Side-chain swaps in a nanobody against a DUF2358 protein

The target is a DUF2358 domain-containing protein from Cyanophyceae.

Target sequence: MDILSTLREDYARFPENQTYSIYAEDMTFADPMMRVQGRKQYQDMIHFLATWFQNIRLELHEMEQQGQVIHTRWTMGWTAPLPWRPRVTVTGRSELMVNETGQINRQIDYWDCSRWDLLRQHLPWGA

Starting nanobody, numbered sequentially rather than by an antibody scheme: QVQLVESGGGLVQAGGSLRLSCAASGFTLSTAFVAWYRQAPGKEREWVAAINVAFNIKRYADSVKGRFTISRDNAKNTVYLQMNSLKPEDTAVYYCNVQRFDDDGMLQMYWGQGTQVTVSA

Computed backbone of the complex, before any changes:
Amino acid sequence: MDILSTLREDYARFPENQTYSIYAEDMTFADPMMRVQGRKQYQDMIHFLATWFQNIRLELHEMEQQGQVIHTRWTMGWTAPLPWRPRVTVTGRSELMVNETGQINRQIDYWDCSRWDLLRQHLPWGA
Amino acid sequence: QVQLVESGGGLVQAGGSLRLSCAASGFTLSTAFVAWYRQAPGKEREWVAAINVAFNIKRYADSVKGRFTISRDNAKNTVYLQMNSLKPEDTAVYYCNVQRFDDDGMLQMYWGQGTQVTVSA
């Protein structure tokens, strides 16, 4: 199974049963809220999301590869672990860079909203 | 300046108990997500237990449910792992992991250096 087919399946079941072997051991991940160094920390981040956030839904809208970069567009929603159970949603895109051995060594996520707009959705009187 | 210090590890016979501590300095744990992980020689690191400190919501791995209890003491800025009915397979280095939002709203992840737990038959 090629890397694009693997990513499509991983997006469809996110955060469950991710295929970490397609990522380089020294990979980096960044989004507006965090920076991750290494595949092990990336796994820790995914486990953190799975442990605490409920009803995680990741909808893949587009995926294409241009040279060494895979581009995705997506919408993700979750129910945050707060007493008022806010439903949060974010639409964004990812750039996943593939190294010479065919593994993802860098991923950058961009959100259509600011990180402050995302955090505001967590407030009890709404976003 | 941010530090996590685990303590309370040691050698104990099967069936015994230990209490591990994860004390933070340089930031407060009161709104953090704290987890314990462990790693035995030659094995991958595995998750053990977690607590949402702000709301005292706790989660446990199936292998430790009923034997381990995670708790907080906000006055001491410390999270504990009480380990009862210890088995030789619990032998590992235990690590404290913290995820929190800093003053700028960025999610930060911190690891302690680990504390050894050895359970003899």

All the structures and binding effects described here are computed predictions, not measurements.

The first candidate is N52D, for which we would expect binding on par with that of the starting design. Asn52, in the binder's CDR2 loop, rests against the target's Trp52 and hydrogen-bonds to the backbone of its Pro81. Aspartate has nearly the same shape and keeps the tryptophan contact, but it lacks the amide donor, and the hydrogen bond disappears. That bond appears to contribute little on balance. The swap is not kept.

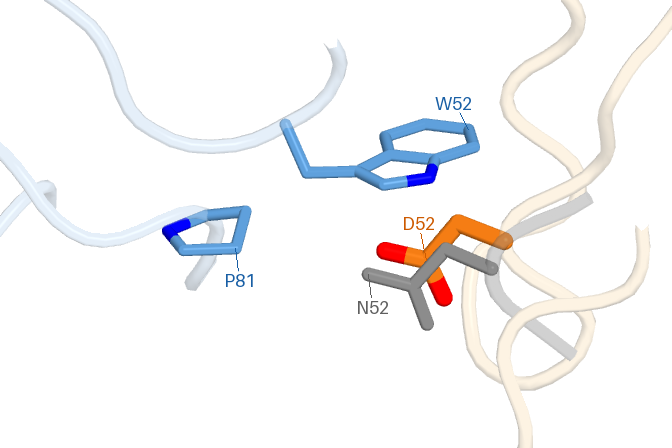
N52D beside the target's Trp52 and Pro81, with the old side chain in gray, the new one in orange and target residues in blue. These views use one predicted model apiece and draw its polar contacts as dashes; the text goes by what most predictions agree on, which may be fewer bonds.

Carrying F33I+D104V, the binder is predicted to interact far more weakly than the starting design. Phe33 in CDR1 ordinarily lies against the target's Phe48, Trp52 and Pro81, while Asp104 in CDR3 uses its backbone to hydrogen-bond to the target's Arg115. The candidate cannot be placed reliably on the target, so its new contacts are unknown. Removing an aromatic ring from a cluster of rings could be costly, but either swap may be responsible, and both are dropped.

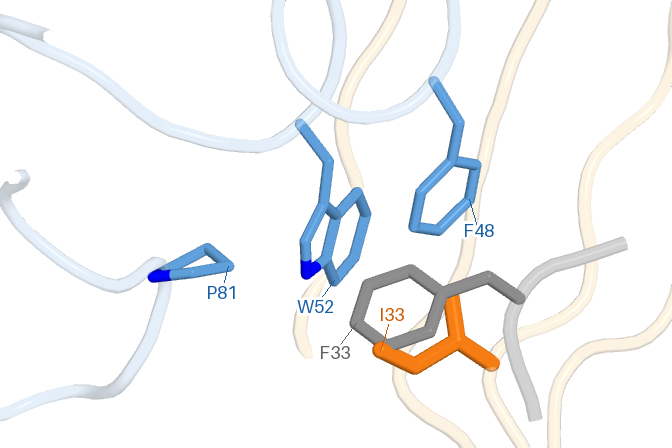
F33I with the target's Phe48, Trp52 and Pro81.

The A50K candidate should bind less tightly than the starting design. Ala50 in CDR2 sets its methyl group against the target's Trp52. Lysine keeps that contact, reaches the target's Thr51 and hydrogen-bonds to its backbone. The added contacts do not explain the loss, although confining a long, charged side chain beside an aromatic ring may cost more than they return. Alanine stays.

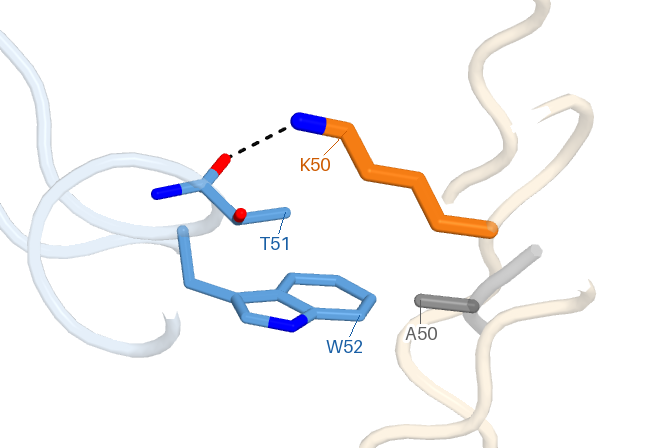
A50K with the target's Thr51 and Trp52.

Next comes A50D+F55W, and the predicted verdict is a large loss against the starting design. Both positions are in CDR2, where Ala50 meets the target's Trp52 and Phe55 covers its Leu82 and Pro83. No dependable bound structure emerges. Aspartate may bring an unpartnered charge to a nonpolar contact, and tryptophan may be too bulky for the target's loop, but the effects cannot be separated. Neither swap is kept.

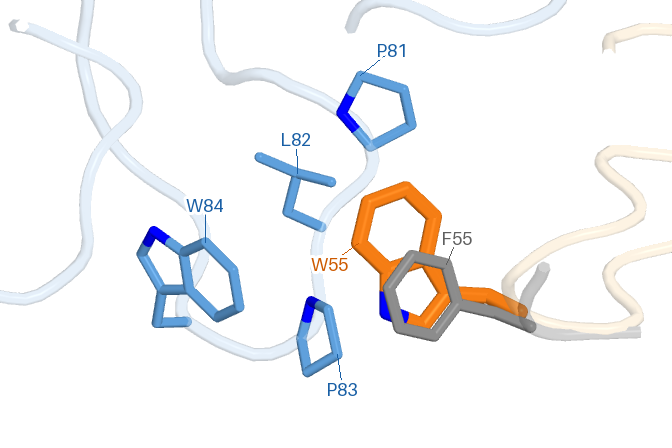
F55W, laid onto the earlier design's pose, with the target's Pro81, Leu82, Pro83 and Trp84.

The F101L candidate looks, in the prediction, like a better binder than the starting design. Phe101 in CDR3 leans on Met33 in a target loop, whereas leucine meets Leu119 in a target helix. The side chain stays hydrophobic but changes partner, which suggests that a smaller, branched group fits this spot more comfortably than a flat ring. F101L is carried forward in what is now the best design so far.

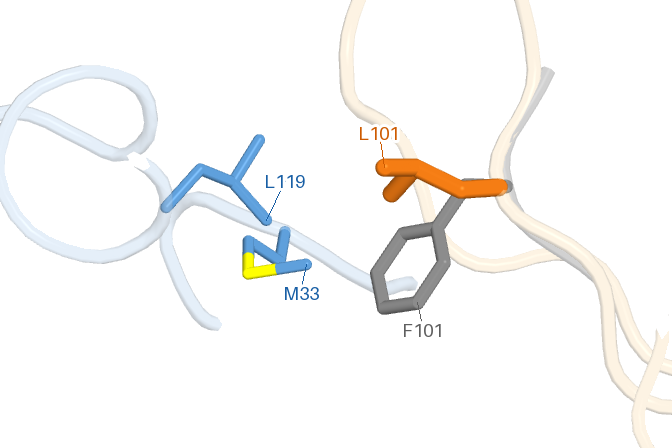
F101L with the target's Met33 and Leu119.

With A50Y+R59Y, the computed affinity is far lower than that of the best design so far. The binder's Ala50 and Arg59, both in CDR2, share the target's Trp52 as a partner. Two tyrosines might crowd that ring, particularly where only a methyl group stood before. The candidate's placement is too uncertain to confirm this or to single out either swap, and both are set aside.

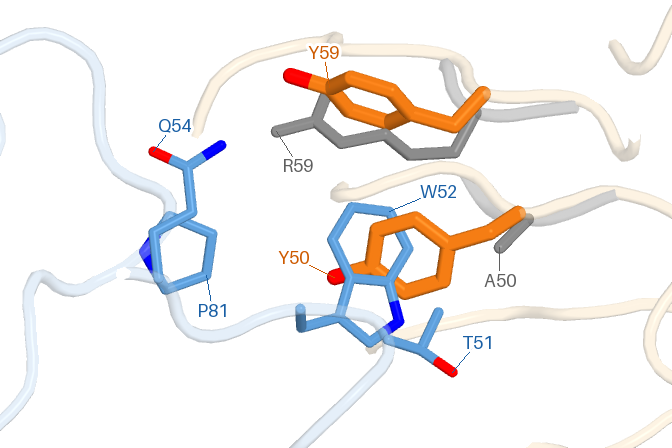
A50Y+R59Y, laid onto the earlier design's pose, with the target's Thr51, Trp52, Gln54 and Pro81.

For N52H, we would expect binding about level with that of the best design so far. Histidine, like aspartate before it, stays against the target's Trp52 and gives up the hydrogen bond to the backbone of its Pro81. Two chemically different replacements now point to the same inference, that this bond is dispensable. The binder retains Asn52.

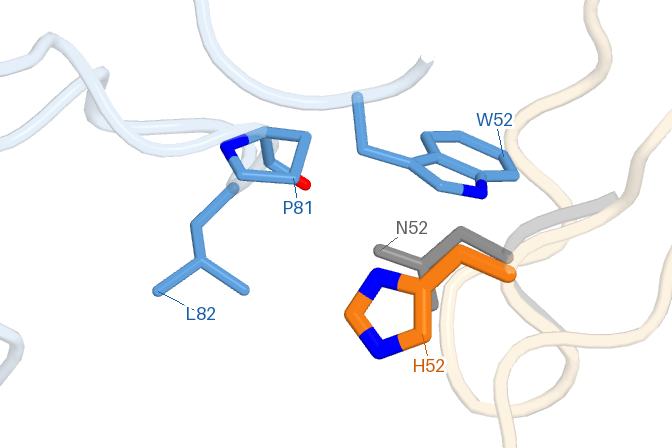
N52H with the target's Trp52, Pro81 and Leu82.

Carrying F33Y+G105L, the binder forms a weaker modelled interaction than the best design so far. Its Tyr33 touches the same target residues as phenylalanine did, namely Phe48, Trp52 and Pro81. In CDR3, Gly105 only grazes the target, while Leu105 lies against the target's Trp116 and Leu119 and makes a backbone hydrogen bond to its Arg115. These contacts do not account for the decline. Burying the tyrosine hydroxyl among nonpolar groups is a possible cause, though the pairing leaves this unproven. The candidate is not adopted.

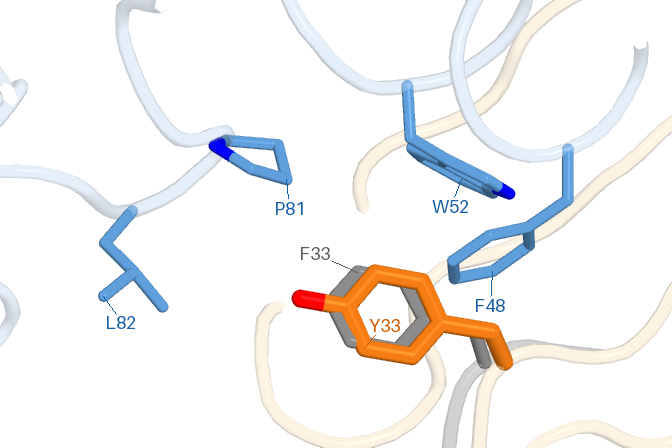
F33Y with the target's Phe48, Trp52, Pro81 and Leu82.

The I51Y+F55L candidate is expected to bind far less tightly than the best design so far. Position 51 in CDR2 hardly reaches the target's Trp52 with either side chain. The binder's Phe55 spans the target's Leu82, Pro83 and Trp84 at this stage, but leucine holds only Leu82. Nearby, the binder's Phe33 and Asn52 lose their links to the target's Pro81, and its Arg59 leaves the target's Trp52. The smaller leucine, a loop disturbed by tyrosine, or both may loosen this whole side of the interface. Neither swap is kept.

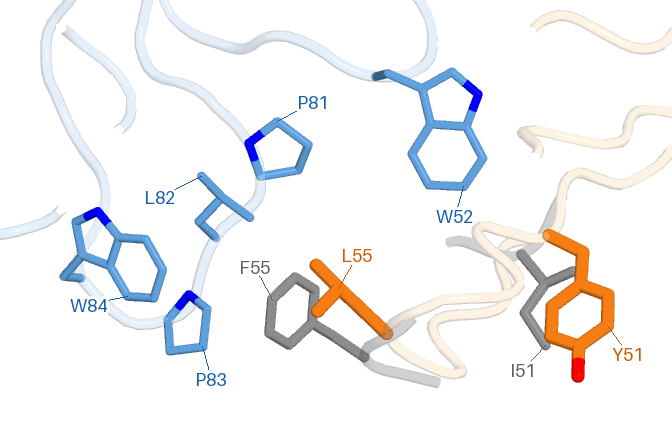
I51Y+F55L with the target's Trp52, Pro81, Leu82, Pro83 and Trp84.

For Q99L, the predicted verdict against the best design so far is neutral. Gln99 in CDR3 sits against the target's Phe48, and leucine does the same. Elsewhere the binder's Leu107 picks up the target's Met33, and the binder's Met109 trades the target's Gln41 for Met34. Making position 99 nonpolar at roughly the same size apparently achieves little, so glutamine remains.

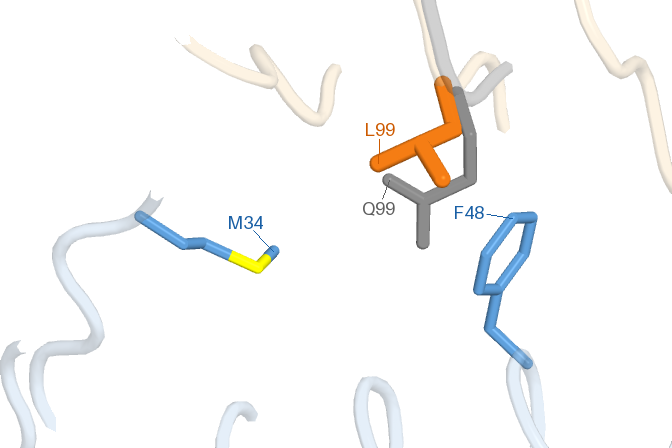
Q99L with the target's Met34 and Phe48.

The I51P candidate looks, as modelled, like a far worse binder than the best design so far. The binder's Ile51 only brushes the target's Trp52, so there is little direct contact to lose, yet the candidate has no trustworthy bound arrangement. Proline restricts the backbone and removes an amide hydrogen, and it may distort the stretch that presents the binder's Ala50 and Asn52. Isoleucine stays.

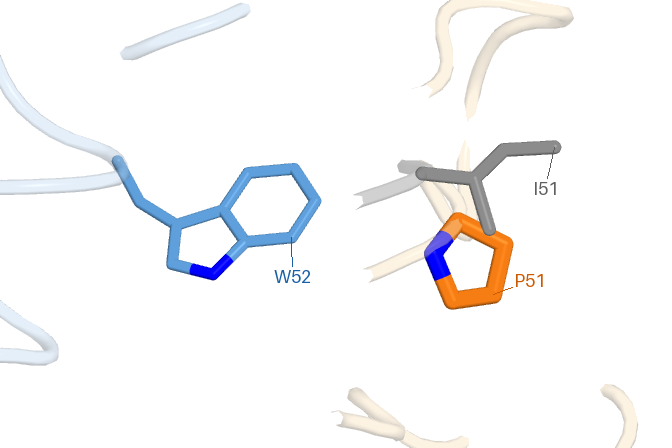
I51P with the target's Trp52.

With D104I, the computed affinity seems about the same as that of the best design so far. This CDR3 position hydrogen-bonds to the target's Arg115 through its backbone, and the bond survives the swap. That probably explains why a negative charge can be removed so near an arginine at no evident cost. The swap is not carried forward.

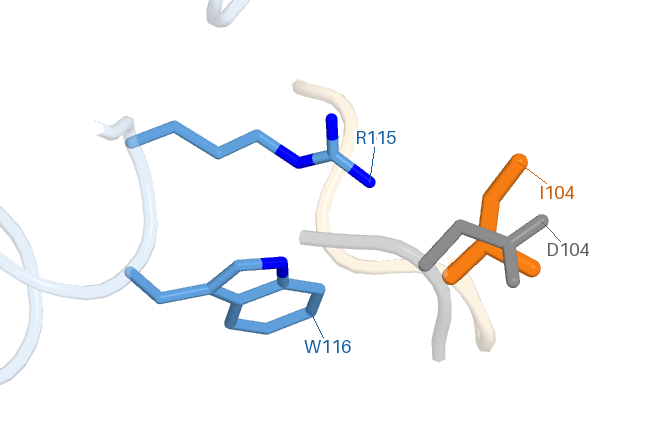
D104I with the target's Arg115 and Trp116.

For M106E, we would expect weaker binding than for the best design so far. Met106 in CDR3 nestles against the target's Pro32, Met33 and Arg115. Glutamate replaces this packing with a salt bridge to Arg115, while the binder's Leu107 gains contact with the target's Met33. An ion pair must compete with water, and here it seems to be worth less than the nonpolar contact it displaces. Methionine is retained.

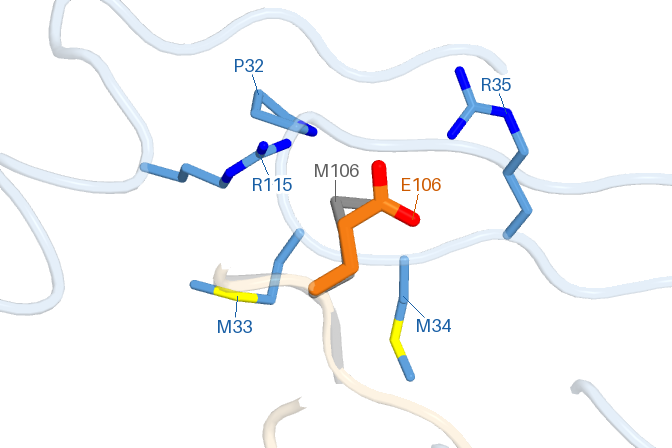
M106E with the target's Pro32, Met33, Met34, Arg35 and Arg115.

Carrying I57H+G105L, the binder is predicted to interact more strongly than the best design so far. In CDR2, Ile57 by now makes only glancing contact with the target's Trp52 and Pro81, whereas histidine settles against Trp52. In CDR3, leucine again reaches beyond glycine to the target's Trp116 and Leu119, with a backbone hydrogen bond to its Arg115. The binder's Arg45 also gains contact with the target's Lys40, and the binder's Arg59 hydrogen-bonds to the backbone of the target's Thr51, which loses contact with the binder's Trp47.

G105L has thus made the same contacts in a predicted loss and a predicted gain, so the accompanying swap appears to matter. Neither I57H nor G105L is tested alone, and they go forward together in the new best design so far.

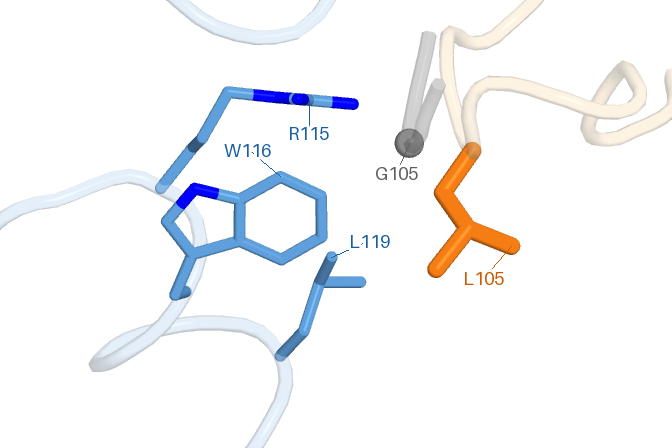
G105L with the target's Arg115, Trp116 and Leu119.

The Q99W candidate should, by prediction, bind more tightly than the best design so far. Where glutamine meets only the target's Phe48, tryptophan extends across its Met34, Asp44 and Met45 as well. In exchange, the binder's Arg45 leaves the target's Lys40, and the binder's Met109 leaves the target's Asp44. Since leucine at position 99 was neutral in an earlier background, the benefit probably comes from the breadth of the indole ring more than from hydrophobicity alone. The swap is kept.

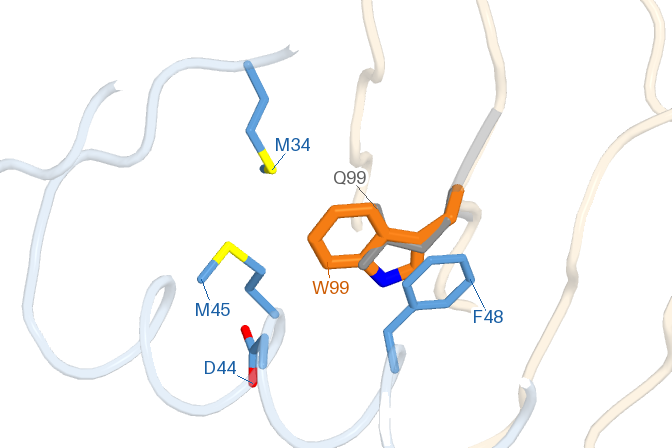
Q99W with the target's Met34, Asp44, Met45 and Phe48.

The best design overall carries I57H+Q99W+F101L+G105L. It is predicted to bind far better than the starting nanobody, and its interface is modelled with confidence.

Final sequence: QVQLVESGGGLVQAGGSLRLSCAASGFTLSTAFVAWYRQAPGKEREWVAAINVAFNHKRYADSVKGRFTISRDNAKNTVYLQMNSLKPEDTAVYYCNVWRLDDDLMLQMYWGQGTQVTVSA

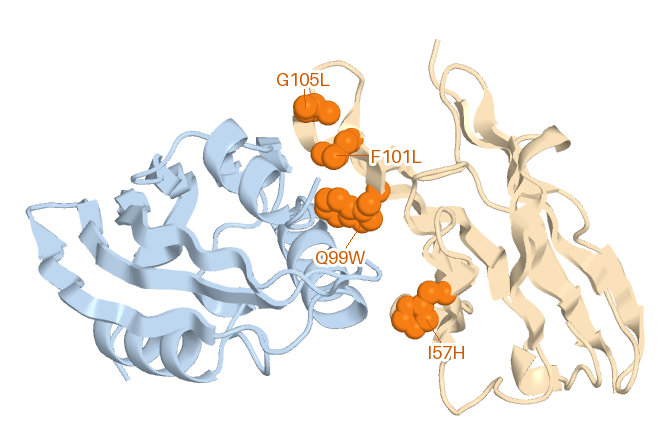
The whole final complex, with the target in pale blue, the binder in pale orange and the side chains of I57H+Q99W+F101L+G105L as orange spheres.

The predictions favor a binder that surrounds the target's Phe48 and Trp52 and covers the nearby loop from Pro81 to Pro83. On the binder, this means phenylalanine at 33 and 55, a small alanine at 50, and His57 and Arg59 against the tryptophan. Position 52 accepts asparagine, aspartate or histidine. The framework also takes part, with Tyr37 and Trp47 meeting the target's His47, and Arg45 and Trp111 engaging its Asp44, although no swaps test these positions.

In CDR3, the predictions favor nonpolar side chains of suitable size: a broad tryptophan at 99, leucine over phenylalanine at 101, and methionine at 106 against the target's Met33. Leucine at 105, facing the target's Leu119, is supported in combination with His57. Binder positions 104 and 107 supply backbone hydrogen bonds to the target's Arg115 and Met33 respectively, and 104 needs no charge to do so.

The predictions disfavor lysine at binder position 50, proline at 51 and glutamate at 106. With less certainty, because the swaps come in pairs, they also argue against aspartate or tyrosine at 50, tyrosine at 51 or 59, and replacing Phe33 or Phe55. Overall, they favor well-fitted nonpolar packing over a charged side chain that adds a hydrogen bond or salt bridge.